Biochemist: The target is the sulfur relay protein TusB/DsrH from Methylococcales: MLHLVFQSPIETAILERSDSGDVIVFLENSVLRILQKGALSDSLSRQLTTNRLCVLSDDISVRGIMAEELVKGIEVIDYAELVDLTIKNTVIQSWC

The binder starts as this nanobody, with both chains numbered sequentially: EVQLVESGGGLVQAGGSLRLSCVASGIEFIMVVRAWYRQPPGNERDWVATIWYEHDWDADSVKGRFTVSRDNAKNTLYLQMNSLEPEDTATYYCWDFSKVIWGQGTLVTVSS

Structural biologist: All the structures and binding outcomes here are computed predictions, not measurements.

Biochemist: What does Phe97Arg, in the nanobody's CDR3, do?

Structural biologist: Computed binding goes down sharply. Phe97 rests against the target's Leu4 and Thr86, and its backbone hydrogen-bonds to target Ser94. With arginine, the nanobody cannot be reliably placed, probably because a charge suits this largely nonpolar spot poorly. The starting design remains the incumbent.

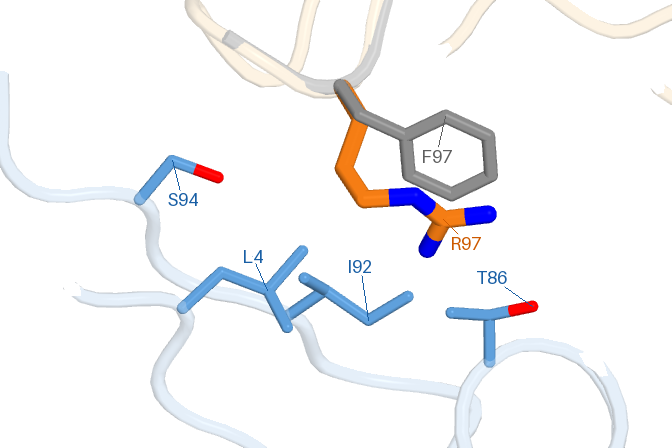
Phe97Arg laid onto the earlier pose near target Leu4, Thr86, Ile92 and Ser94, with the old side chain gray, the new one orange and target residues blue. The close-ups each come from a single predicted structure, whose polar contacts are dashed; the text counts only contacts that most of the models share.

Biochemist: How about Tyr53Asp/His55Val in CDR2?

Structural biologist: That pair sends computed binding far down, so it is dropped. Both original residues lean on the target's Tyr79, and Tyr53 also touches and hydrogen-bonds to target Glu28. The mutant has no dependable bound structure. Aspartate might repel Glu28, but the effects of the two substitutions cannot be separated.

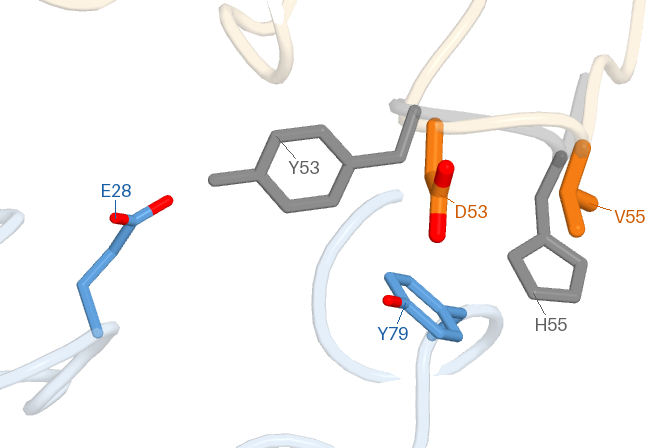
Tyr53Asp/His55Val laid onto the earlier pose, with target Glu28 and Tyr79.

Biochemist: And His55Glu alone?

Structural biologist: Computed binding goes down steeply, and histidine stays. His55 lies against the target's Tyr79, whereas the glutamate mutant finds no convincing placement. A carboxylate is presumably a poor replacement for a ring beside that aromatic side chain.

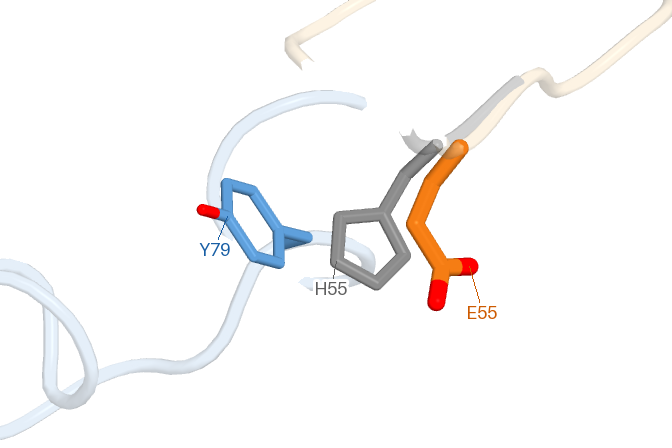
His55Glu beside target Tyr79.

Biochemist: What happens with Ser98Asn in CDR3?

Structural biologist: Computed binding is essentially unchanged, so the incumbent keeps serine. Either residue only grazes the target's Phe6, Ser94 and Cys96, which seems to leave little for one small polar side chain to gain over another.

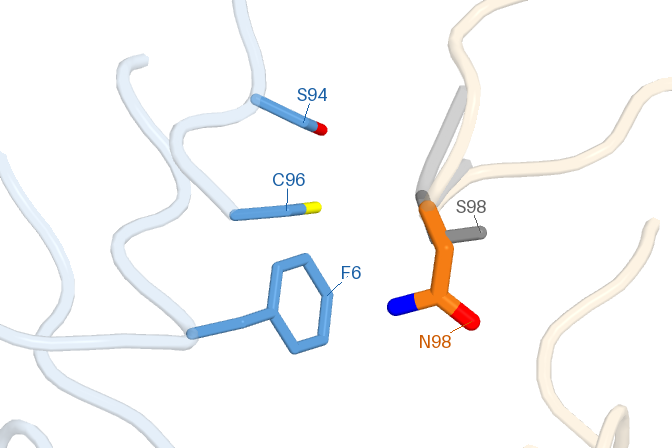
Ser98Asn near target Phe6, Ser94 and Cys96.

Biochemist: What about Val33Tyr/Trp57Phe, spanning CDR1 and CDR2?

Structural biologist: Computed binding goes up, and this mutant becomes the incumbent. Val33 makes no lasting contact, but the longer tyrosine reaches the target's Phe6 and hydrogen-bonds to its Glu28. Phe57 keeps tryptophan's contacts with target Ala80 and Val83 and adds Tyr79 on the same helix. Either substitution could be responsible.

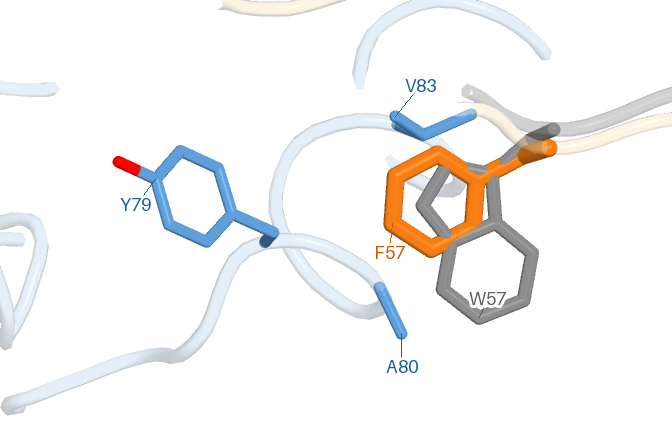
Trp57Phe against target Tyr79, Ala80 and Val83.

Biochemist: On that background, what does Trp52Glu in CDR2 do?

Structural biologist: It brings computed binding down and is not kept. Trp52 nestles among the target's Phe6, Leu27, Tyr79 and Leu82. Glutamate hydrogen-bonds to that tyrosine but sits near target Glu28 and Asp59, which likely repel it.

The nanobody also shifts. Its Trp47 and Thr50 leave target Ile87 and Val83, respectively, and meet Tyr79, which its His55 loses, while its Tyr37 picks up Val83.

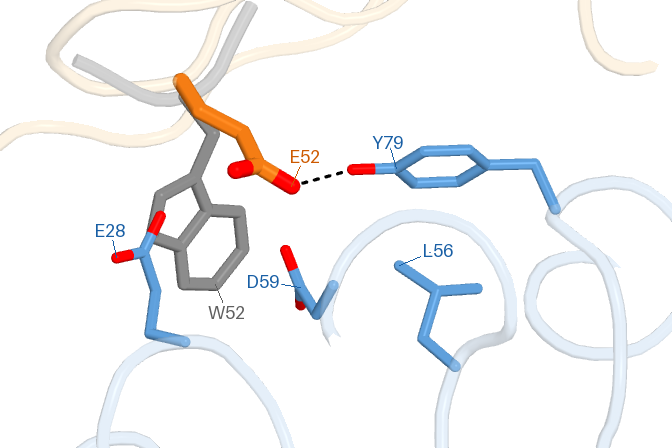
Trp52Glu, with the old binder laid onto the new pose, near target Glu28, Leu56, Asp59 and Tyr79.

Biochemist: How does Tyr33Leu fare in CDR1?

Structural biologist: Computed binding goes down, so tyrosine stays. Leucine gives up the contact with the target's Phe6 and the hydrogen bond to Glu28, merely brushing its Leu4 and Thr86. That suggests the ring, the hydroxyl or both are useful here.

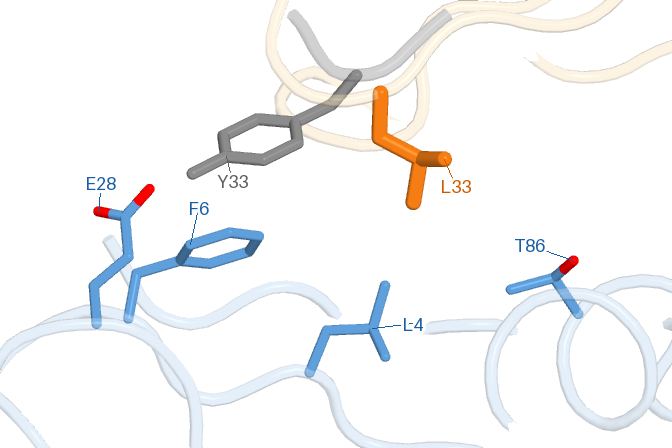
Tyr33Leu with target Leu4, Phe6, Glu28 and Thr86.

Biochemist: And Thr50Arg in CDR2?

Structural biologist: Computed binding goes down a long way, and the incumbent stands. Thr50 sits against the target's Val83, while the arginine mutant yields no trustworthy complex. A long, charged side chain is probably hard to accommodate against that hydrophobic helix face.

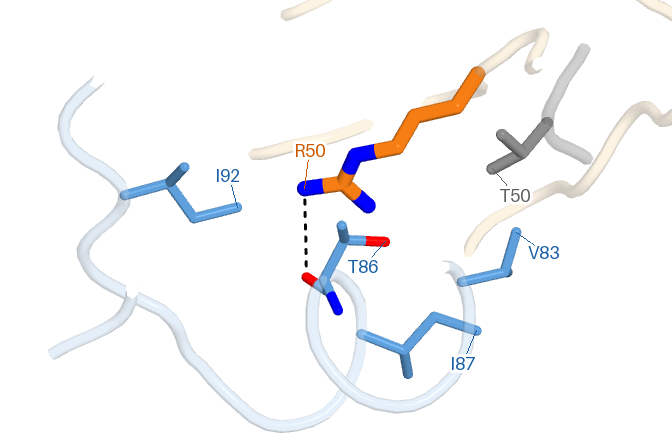
Thr50Arg near target Val83, Thr86, Ile87 and Ile92.

Biochemist: What comes of Val100Ile in CDR3?

Structural biologist: Computed binding holds about level, and valine is retained. Val100 touches Ser94 on a target strand, and isoleucine also reaches that strand's Ile92. The extra nonpolar contact brings no evident benefit.

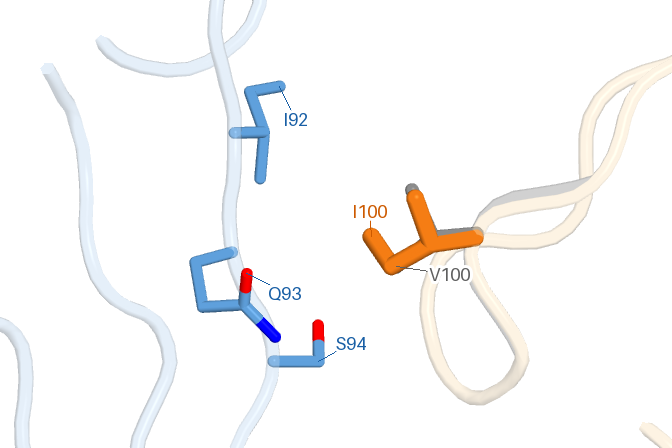
Val100Ile beside target Ile92, Gln93 and Ser94.

Biochemist: In the same loop, what about Phe97Val?

Structural biologist: With valine, computed binding goes down, so it is set aside. The backbone hydrogen bond to the target's Ser94 survives, but the contacts with its Leu4, Thr86 and Ile92 vanish. Valine appears too short to fill the space. Elsewhere, nanobody Trp95 gains target Ile92, and nanobody Trp52 loses target Phe6.

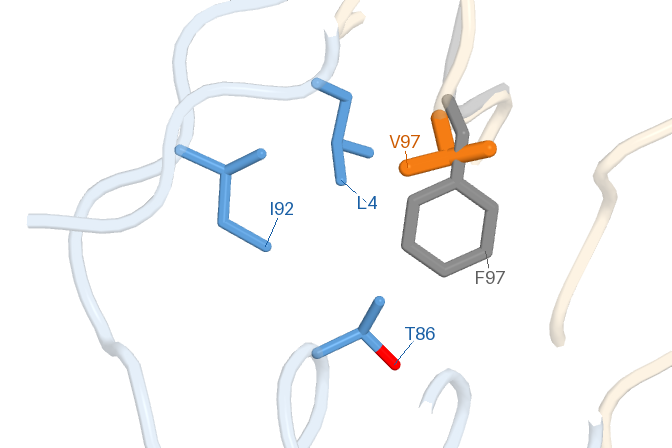
Phe97Val with target Leu4, Thr86 and Ile92.

Biochemist: And Tyr53Phe/Phe97Leu, across CDR2 and CDR3?

Structural biologist: Together they drive computed binding far down, and neither is kept. No reliable bound arrangement emerges. Phenylalanine lacks the hydroxyl with which Tyr53 bonds to the target's Glu28, and leucine may not match Phe97's reach across target Leu4, Thr86 and Ile92. Either loss, or both, could matter.

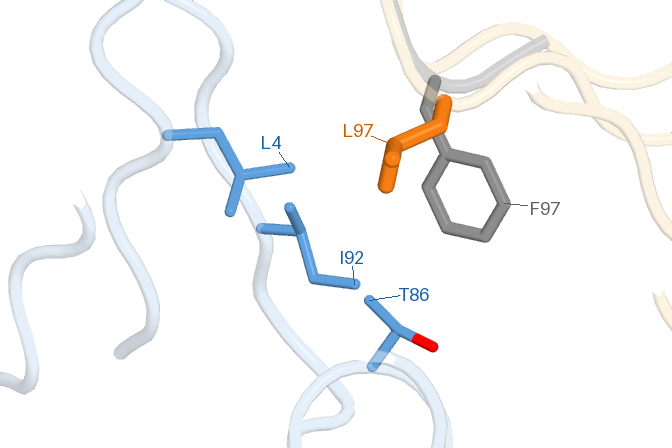
Phe97Leu with target Leu4, Thr86 and Ile92.

Biochemist: What does Trp52Ile do in CDR2?

Structural biologist: Computed binding goes up, making this the incumbent. Isoleucine keeps tryptophan's contacts with the target's Tyr79 and Leu82 but loses Phe6 and Leu27. Meanwhile nanobody Trp95 settles against target Thr86 and Ile92, and nanobody Phe97 leaves Ile92. The local contacts alone do not explain the gain, though a smaller hydrophobic residue may let the nanobody seat better.

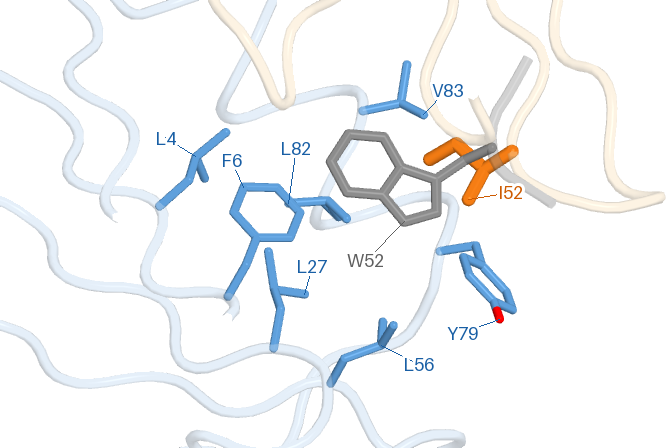
Trp52Ile among target Leu4, Phe6, Leu27, Leu56, Tyr79, Leu82 and Val83.

Biochemist: How about Val100Asn in CDR3?

Structural biologist: Asparagine takes computed binding up and is carried forward. It trades valine's contact with the target's Ser94 for a hydrogen bond to the backbone of target Ile92. Since isoleucine makes no real difference here, this strand seems to reward a polar partner more than added hydrocarbon.

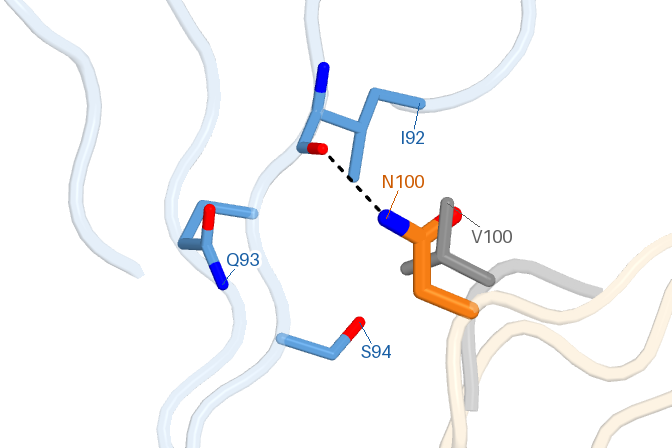
Val100Asn beside target Ile92, Gln93 and Ser94.

Biochemist: What if Phe57Trp restores the original residue in CDR2?

Structural biologist: Computed binding hardly moves, so phenylalanine remains. Both rings cover the target's Tyr79, Ala80 and Val83, although the nanobody's framework Trp47 loses Val83 in the mutant. This hints that Tyr33 supplies the gain in Val33Tyr/Trp57Phe, with the caveat that the background now differs.

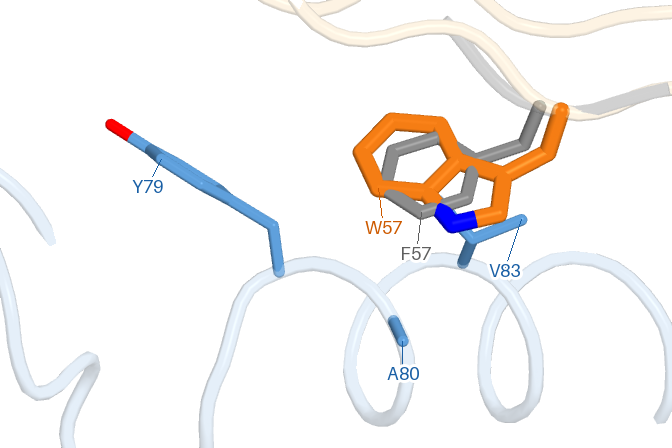
Phe57Trp against target Tyr79, Ala80 and Val83.

Biochemist: And Thr50Ala, also in CDR2?

Structural biologist: Computed binding goes down heavily, and threonine stays. Alanine scarcely reaches the target's Val83, where threonine rests. Nanobody Phe97 also loses target Leu4, while nanobody Tyr37 gains a hydrogen bond to the backbone of target Thr86. Taken with arginine, this suggests a close size requirement at position 50.

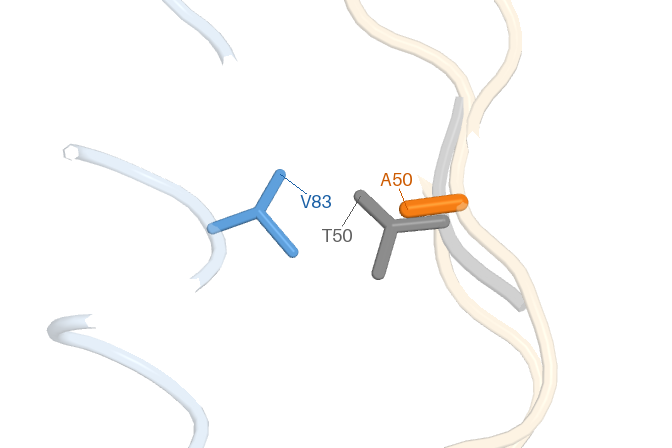
Thr50Ala beside target Val83.

Biochemist: What happens with Phe97Met in CDR3?

Structural biologist: Computed binding goes up, and the mutant takes over as incumbent. Methionine preserves the contacts with the target's Leu4 and Thr86 and the backbone hydrogen bond to Ser94, and it adds target Phe6. Its long, flexible, nonpolar chain may follow this surface better than a rigid ring or short valine.

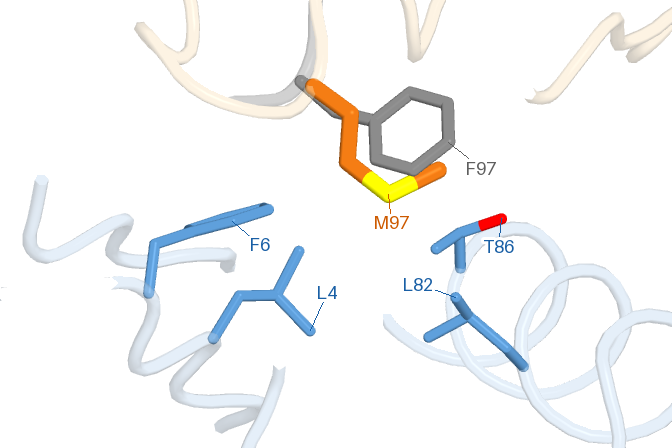
Phe97Met among target Leu4, Phe6, Leu82 and Thr86.

Biochemist: Which design is best overall?

Structural biologist: The one carrying Val33Tyr/Trp52Ile/Trp57Phe/Phe97Met/Val100Asn. Its computed binding is far above the starting design's, and its interface is predicted with confidence. Its sequence is: EVQLVESGGGLVQAGGSLRLSCVASGIEFIMVYRAWYRQPPGNERDWVATIIYEHDFDADSVKGRFTVSRDNAKNTLYLQMNSLEPEDTATYYCWDMSKNIWGQGTLVTVSS

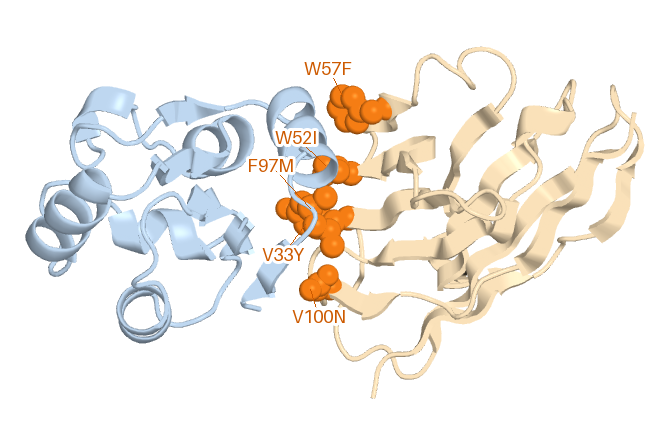
The whole final complex, with the target pale blue, the binder pale orange and the side chains that differ from the start as orange spheres.

Biochemist: So what does this target want from a binder?

Structural biologist: The predictions favor close, mostly nonpolar coverage of the target helix bearing Tyr79, Ala80, Val83 and Ile87. The nanobody supplies it through Trp47, a compact threonine at 50, a moderately sized hydrophobic isoleucine at 52, histidine at 55 and either phenylalanine or tryptophan at 57. Alongside, a long, flexible nonpolar residue such as methionine at binder position 97 covers target Leu4, Phe6 and Thr86, while binder Trp95 meets target Thr86 and Ile92.

They also favor neutral hydrogen-bonding partners: binder tyrosines at 33 and 53 for the target's Glu28, asparagine at 100 for the backbone of its Ile92, and the backbone at 97 for its Ser94. The case for Tyr53 is less certain, because it changes only in double mutants.

On the binder, the predictions argue against glutamate at 52 or 55, arginine at 50 or 97, and side chains that seem too short to reach their partners, such as leucine at 33, alanine at 50 and valine at 97.